# Designing a minibinder for a bacterial nucleotidyl transferase domain

The target is a bacterial polymerase nucleotidyl transferase domain-containing protein.

Target sequence: MLTPEERTSLDLIRAELEALLAPRRPRLILFGSKARNEETPDSDTDVAIIVPGLDRTLRQKIIEIIVRIEVERVTPLSTLILDAEEFERLKRRERRLALDIEREGIPL

Starting binder: MTIAERVIAEAITAGEKILDAGSKDTHALKLVRIVVRRGIELAILTDKPKSTLSKLRSLATRLEKRLQEAIAEAEAAANN

The two are predicted to dock like this:
Amino acid sequence: MLTPEERTSLDLIRAELEALLAPRRPRLILFGSKARNEETPDSDTDVAIIVPGLDRTLRQKIIEIIVRIEVERVTPLSTLILDAEEFERLKRRERRLALDIEREGIPL
Amino acid sequence: MTIAERVIAEAITAGEKILDAGSKDTHALKLVRIVVRRGIELAILTDKPKSTLSKLRSLATRLEKRLQEAIAEAEAAANN
């Protein structure tokens, strides 16, 4: 699953995103091979970050937080940052990626 | 220099250095790949020139190829 180092990095990211977004709340969801228990040693750590009211400025600030923690802690992540309303539209349109996150995802 | 500009500059410097060195260190390659991917995201969001995007995208492609080669070599070595 997640290593202790990855879990700590994700906890730190969540905390900084919560502070940035208050009173809005992000959803961090593990998906992909690690969520399915099918990972190899070289598998990516796929995390969806669902953000209410995501805009261009907010997306940049979120990416800046993520990359800082990834570099500081040497814990690379594969993140997918989606606006909450857009995620709902993708699910309603039965897009494969959104359904995979919904079906297999493990809330963090 | 903004945070985005620092990330973009680091992505280019680190990407070129690791590829020019011929590195097969899978852990290092994965880290540099992530920084390059973040650099691309930030370059798009901050409207950097096409030349900067092309450079970053080329580095990402070359890193991916190198990483797949490095993974294959590490797996072969582990199976002796």

All structures and binding outcomes here are computed predictions, not measurements.

## 1. p.Val7Ile/p.Arg37Asn

Binder Val7, in helix 1, rests against target Val67, while binder Arg37, in helix 2, has no steady partner. What do isoleucine and asparagine change?

Result: The mutant is a better predicted binder and becomes the working design. Ile7 reaches target Glu64 as well as Val67, and Asn37 stays unengaged. The extra carbon may improve packing, though either substitution could be responsible.

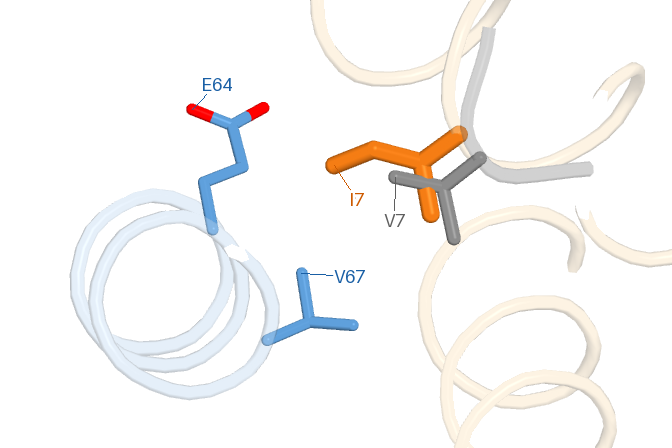
p.Val7Ile beside target Glu64 and Val67, with the old side chain gray, the new one orange and target residues blue. Each close-up shows one of several predicted models, with close polar atoms joined by dashes; only those that persist from model to model count as bonds in the text.

## 2. p.Glu75Lys

In helix 3, binder Glu75 lies near the similarly charged target Asp42. Does reversing its charge matter?

Result: The substitution is computed to be neutral and is dropped. Lys75 only grazes the aspartate, perhaps too loosely to matter.

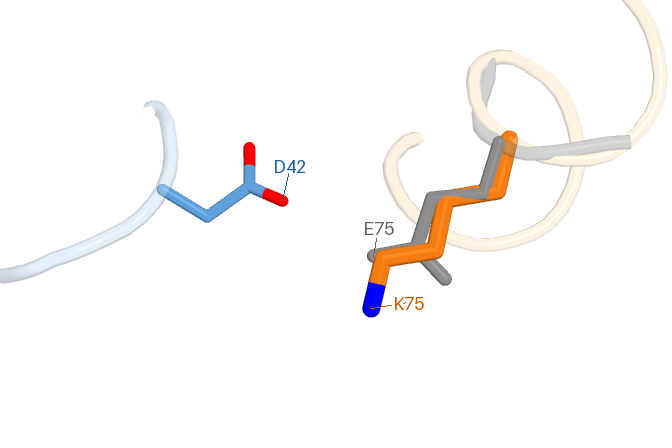
p.Glu75Lys near target Asp42.

## 3. p.Glu41Ile

Binder Glu41, in helix 2, leans on target Ile63. How does a hydrophobic replacement fare?

Result: It is expected to hurt greatly. No reliable binding arrangement emerges, so contacts cannot explain the loss.

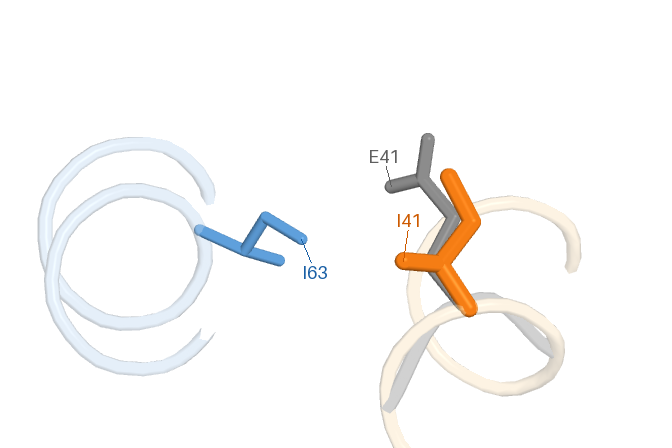
p.Glu41Ile overlaid on the working design's pose, beside target Ile63.

## 4. p.Ile7Met/p.Ile34Trp

Binder Ile7 touches target Glu64 and Val67, and binder Ile34, in helix 2, meets target Pro76. What follows from longer side chains?

Result: This is a far poorer predicted binder. Met7 adds target Arg68 and Trp34 adds target Glu70 and Val71, but binder Arg33 loses its salt bridge to target Asp44, and helix 2 loses some packing. The bulky indole may wedge that helix away.

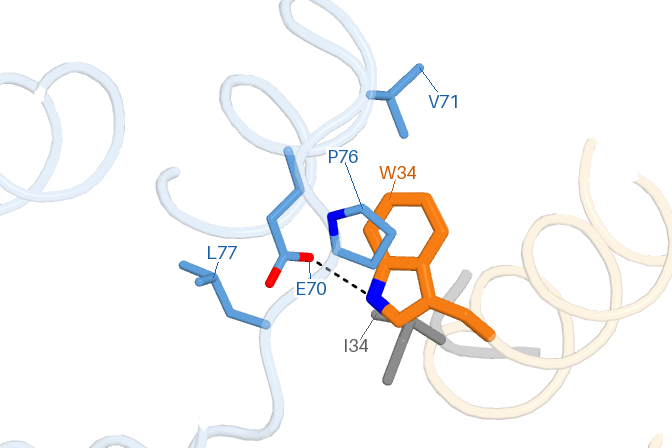
p.Ile34Trp among target Glu70, Val71, Pro76 and Leu77.

## 5. p.Glu10Leu/p.Arg38Asn

Binder Glu10, in helix 1, lacks a steady partner. In helix 2, binder Arg38 touches target Ile63 and Val67, pairs with Glu70, and hydrogen-bonds to Thr79 and the Leu77 backbone. What happens when both binder charges go?

Result: The pair is computed to be favorable and joins the working design. Leu10 brushes target Val71, while Asn38 keeps arginine's packing without its polar bonds. Binder His27 gains a hydrogen bond to the target Val74 backbone, although binder Lys30 loses its salt bridge to target Asp42. A shorter residue at 38 may let the helix settle better.

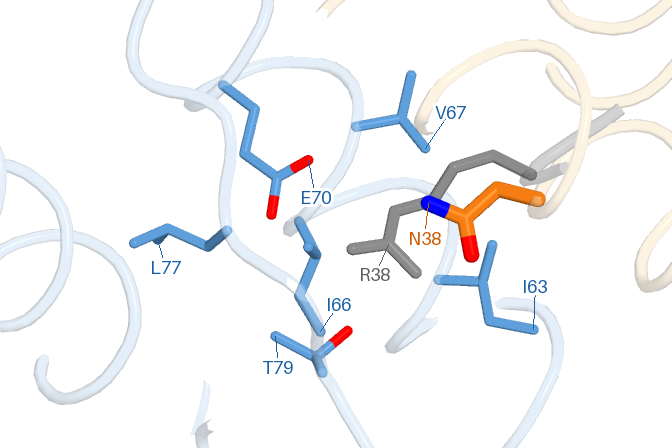
p.Arg38Asn with target Ile63, Val67, Glu70, Leu77 and Thr79.

## 6. p.Asn38Arg

Binder Asn38 sits against target Ile63 and Val67. What if arginine returns while binder Leu10 stays?

Result: The reversal is expected to hurt. Arginine recovers its polar bonds, but binder Leu45 stops packing against target Arg56. This isolates a preference for asparagine, possibly because burying a long, charged side chain costs more than its bonds repay.

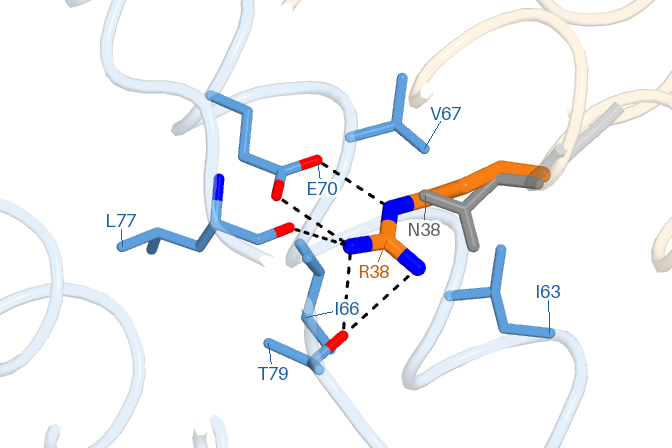
p.Asn38Arg with target Ile63, Val67, Glu70, Leu77 and Thr79.

## 7. p.Ile44Lys/p.Leu45Val

At the end of helix 2, the backbones of binder Ile44 and Leu45 hydrogen-bond to target Arg56, and the leucine lies across target Arg56, Arg59 and Gln60. How do lysine and valine compare?

Result: They make a poorer predicted binder. Lys44 loses its backbone bond, and Val45 no longer packs against target Arg56. Valine's shorter reach or a positive charge near that arginine could be the cause.

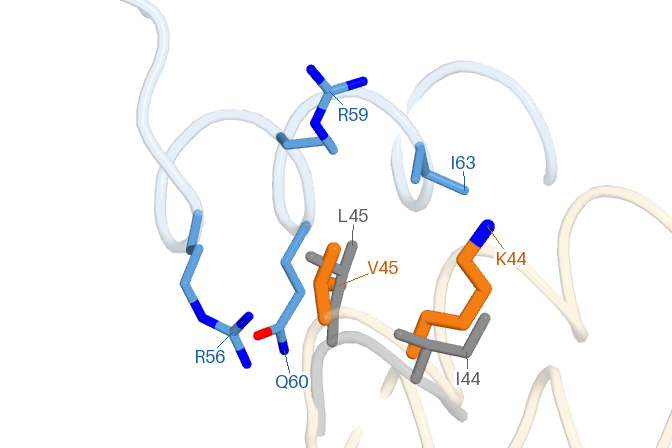
p.Ile44Lys/p.Leu45Val beside target Arg56, Arg59, Gln60 and Ile63.

## 8. p.His27Phe/p.Leu42Phe

In helix 2, binder His27 bonds to the target Val74 backbone and touches Pro76, while binder Leu42 meets target Gln60 and Ile63. What does phenylalanine do at both sites?

Result: The mutant is computed to be strongly unfavorable and cannot be placed with confidence. Phenylalanine cannot supply histidine's hydrogen bond and may crowd position 42, but both explanations are conjecture.

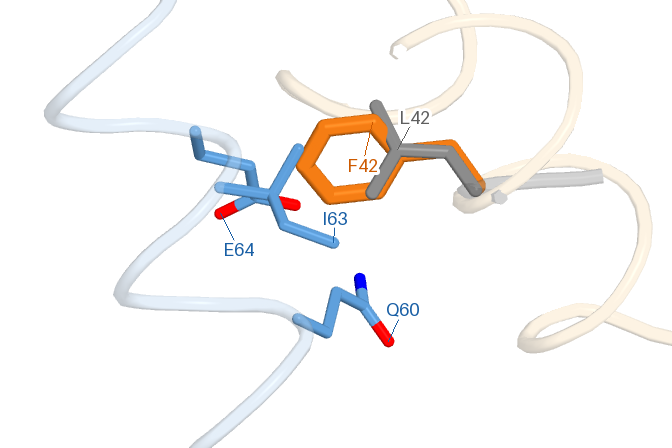
p.Leu42Phe overlaid on the working design's pose, with target Gln60, Ile63 and Glu64.

## 9. p.Glu41Ile/p.Leu42Asn

Binder Glu41 and Leu42 share target Ile63, and the leucine also touches target Gln60. What if their polar and hydrophobic characters trade places?

Result: The exchange is expected to hurt severely, and the complex is too uncertain to interpret. Since p.Glu41Ile does similar damage alone, Asn42's effect is unknown.

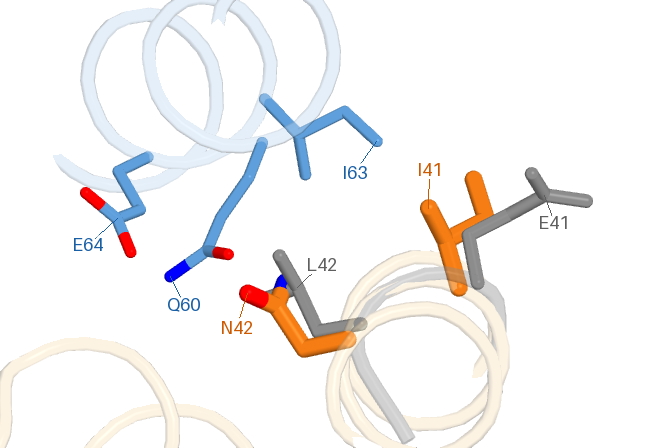
p.Glu41Ile/p.Leu42Asn overlaid on the working design's pose, with target Gln60, Ile63 and Glu64.

## 10. p.Leu42Ala/p.Leu45Arg

Together, binder Leu42 and Leu45 cover target Arg56, Arg59, Gln60 and Ile63. How do alanine and arginine suit this patch?

Result: The mutant is a much poorer predicted binder. It docks differently, and neither new residue holds a steady contact. Lost hydrophobic packing and repulsion from the target's arginines are both plausible causes.

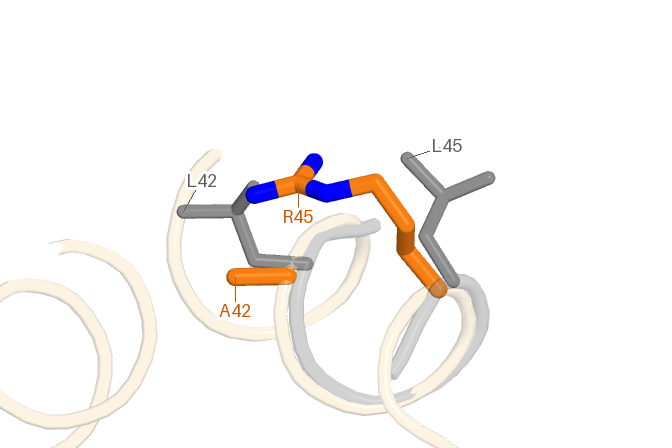
p.Leu42Ala/p.Leu45Arg, with the working design overlaid on the mutant's pose.

## 11. p.His27Glu/p.Leu31Ala

Binder His27 engages the target loop at Val74 and Pro76. A turn along, binder Leu31 touches both, plus target Glu70. What do glutamate and alanine bring?

Result: The pair is computed to be unfavorable. Glu27 sits near the negative target Asp42, and Ala31 keeps only target Pro76. Repulsion, thinner packing or both may loosen the hold on this loop.

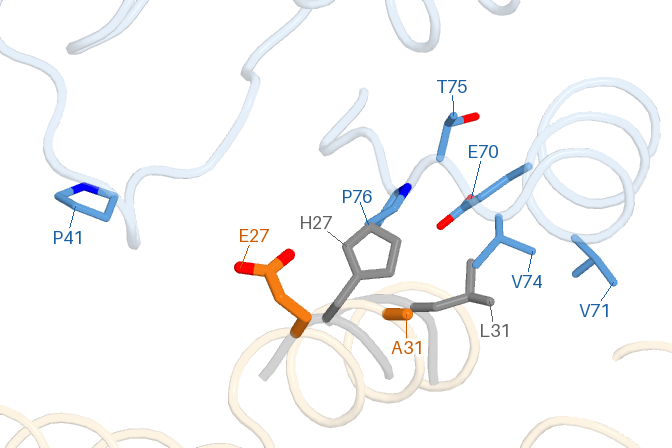
p.His27Glu/p.Leu31Ala with target Pro41, Glu70, Val74 and Pro76.

## 12. p.Lys17Asn/p.Leu45Val

Binder Lys17, in helix 1, has no regular partner, whereas binder Leu45 spans target Arg56, Arg59 and Gln60. What does shortening both do?

Result: It is expected to hurt. Asn17 remains unengaged, Val45 loses packing against target Arg56, and binder Ile44 loses its backbone bond there. This points toward valine without isolating it.

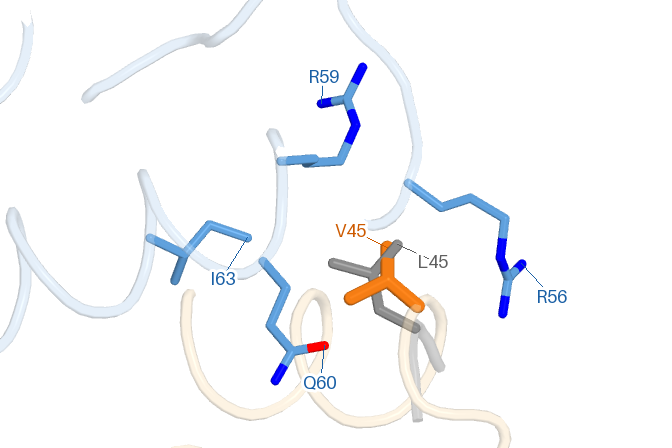
p.Leu45Val beside target Arg56, Arg59, Gln60 and Ile63.

## 13. p.Leu45Val/p.Ile71Glu

Binder Leu45 lies on the target's Arg56 patch, and binder Ile71, in helix 3, touches target Asp42. How does valine combine with glutamate?

Result: The combination is computed to be highly unfavorable. Val45 again packs less, and Glu71 puts negative charge against target Asp42. Binder His27 and Leu31 both release target Val74, suggesting that repulsion may disturb neighboring contacts.

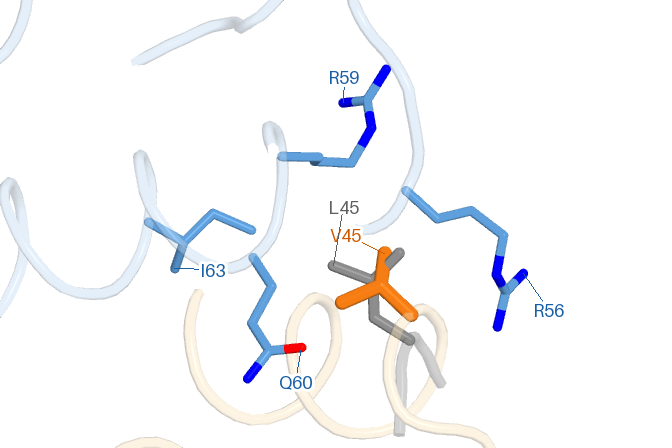
p.Leu45Val facing target Arg56, Arg59, Gln60 and Ile63.

## 14. p.Ile34Ser

Binder Ile34 now rests on target Pro76 and Leu77. What happens with a small polar residue here?

Result: Serine is expected to help and enters the working design. It hydrogen-bonds to target Glu70 and the Leu77 backbone, while binder Lys30 gains a bond to the target Ser43 backbone. A compact hydroxyl probably satisfies polar groups that isoleucine cannot.

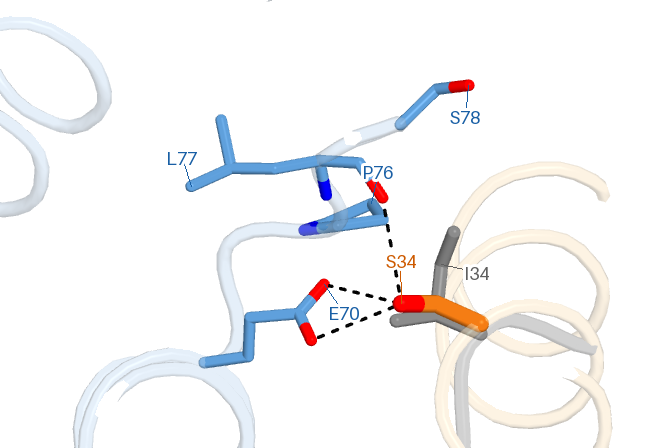
p.Ile34Ser among target Glu70, Pro76, Leu77 and Ser78.

## 15. p.Asp47Asn/p.Ser51Glu

Binder Asp47, in a loop, forms a salt bridge with target Arg56, while binder Ser51, in helix 3, has no steady contact. Does moving the negative charge matter?

Result: Predicted binding is about the same, so the working design stands. Asn47 only skims the arginine and Glu51 finds no partner, suggesting that the bridge contributes little.

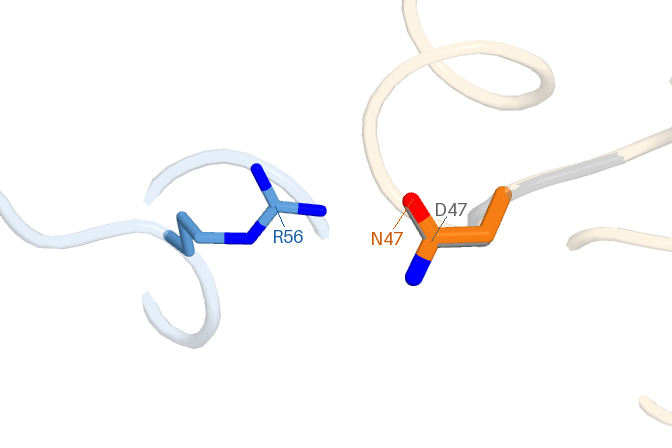
p.Asp47Asn near target Arg56.

## 16. p.His27Lys/p.Ile71Asn

Binder His27 contacts target Val74 and Pro76, and binder Ile71 meets target Asp42. How do lysine and asparagine fare?

Result: The pair is computed to be neutral and is not kept. Lys27 preserves the hydrogen bond to the target Val74 backbone, and Asn71 still touches the aspartate, so both seem to fill the old roles.

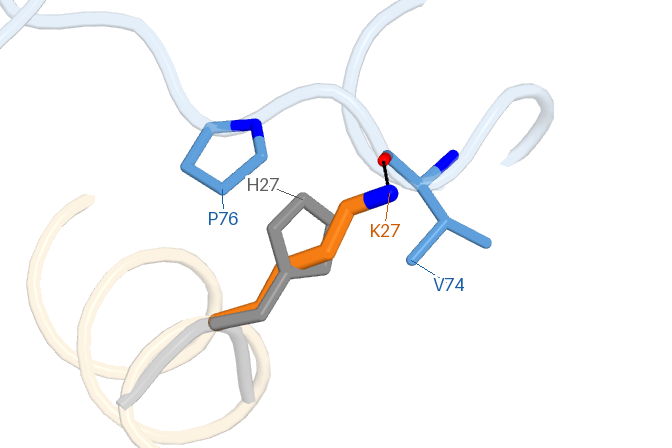
p.His27Lys beside target Val74 and Pro76.

## 17. p.His27Ile/p.Asp47Tyr

Binder His27 bonds to the target Val74 backbone, and binder Asp47 pairs with target Arg56. What do more hydrophobic residues change?

Result: They give a far poorer predicted binder. Ile27 keeps only target Pro76, Tyr47 has no steady partner, and binder helix 1 leaves target Glu64. Losing polar anchors at both ends of helix 2 may shift the binder.

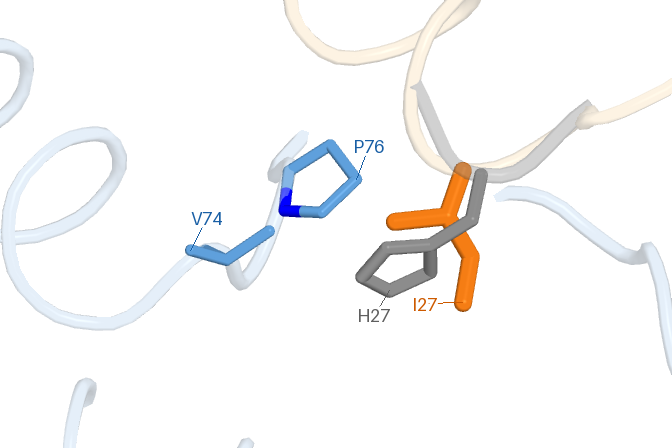
p.His27Ile beside target Val74 and Pro76.

## 18. p.Arg33Val/p.Leu45Tyr

In helix 2, binder Arg33 pairs with target Asp44, and binder Leu45 covers target Arg56, Arg59 and Gln60. What is the effect of valine and tyrosine?

Result: The mutant is computed to be unfavorable. Val33 loses the salt bridge, and Tyr45 gives up target Gln60. Either loss could account for the decline.

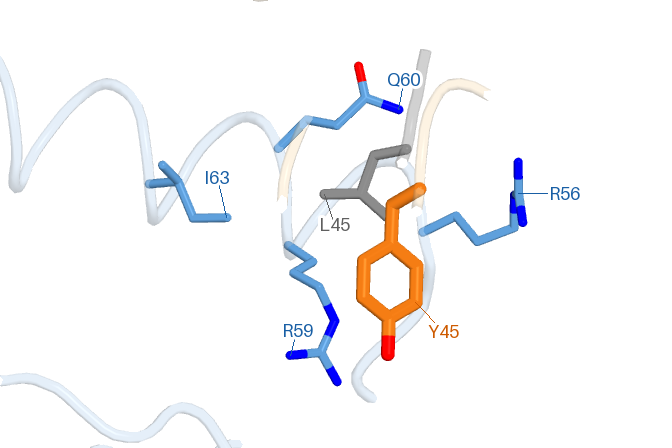
p.Leu45Tyr with target Arg56, Arg59, Gln60 and Ile63.

## The final design and what the target wants

The best design is mutant 14, carrying p.Val7Ile/p.Glu10Leu/p.Ile34Ser/p.Arg37Asn/p.Arg38Asn. It is a far better predicted binder than the start, with a confidently modelled interface.

Final binder: MTIAERIIALAITAGEKILDAGSKDTHALKLVRSVVNNGIELAILTDKPKSTLSKLRSLATRLEKRLQEAIAEAEAAANN

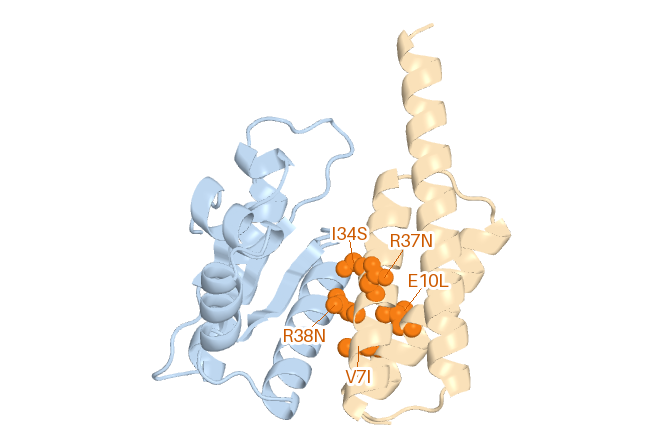
The final complex, with the target pale blue, the binder pale orange and side chains that differ from the start as orange spheres.

Binder helix 2 carries most of the interface. At its center, the predictions favor compact polar residues, Ser34 and Asn38, which both hydrogen-bond to target Glu70. They also favor binder Glu41, which in the final model touches target Ile63 and pairs with Arg59. Single substitutions support these choices over Ile34, Arg38 and Ile41.

The remaining evidence comes from paired substitutions and is less certain. It favors leucines at binder positions 42 and 45 against the target helix, leucine at 31 against the target's Val74 loop, and a hydrogen-bond donor, histidine or lysine, at 27. It also supports binder Ile7 against target Glu64 and Val67, and binder Arg33 opposite target Asp44.

The predictions disfavor designs with aromatic bulk at binder positions 34, 42 or 45, shortened interface leucines, new acids near target Asp42, or new positive charges near target Arg56. Side chains that fit appear to matter more than side chains that merely add contacts.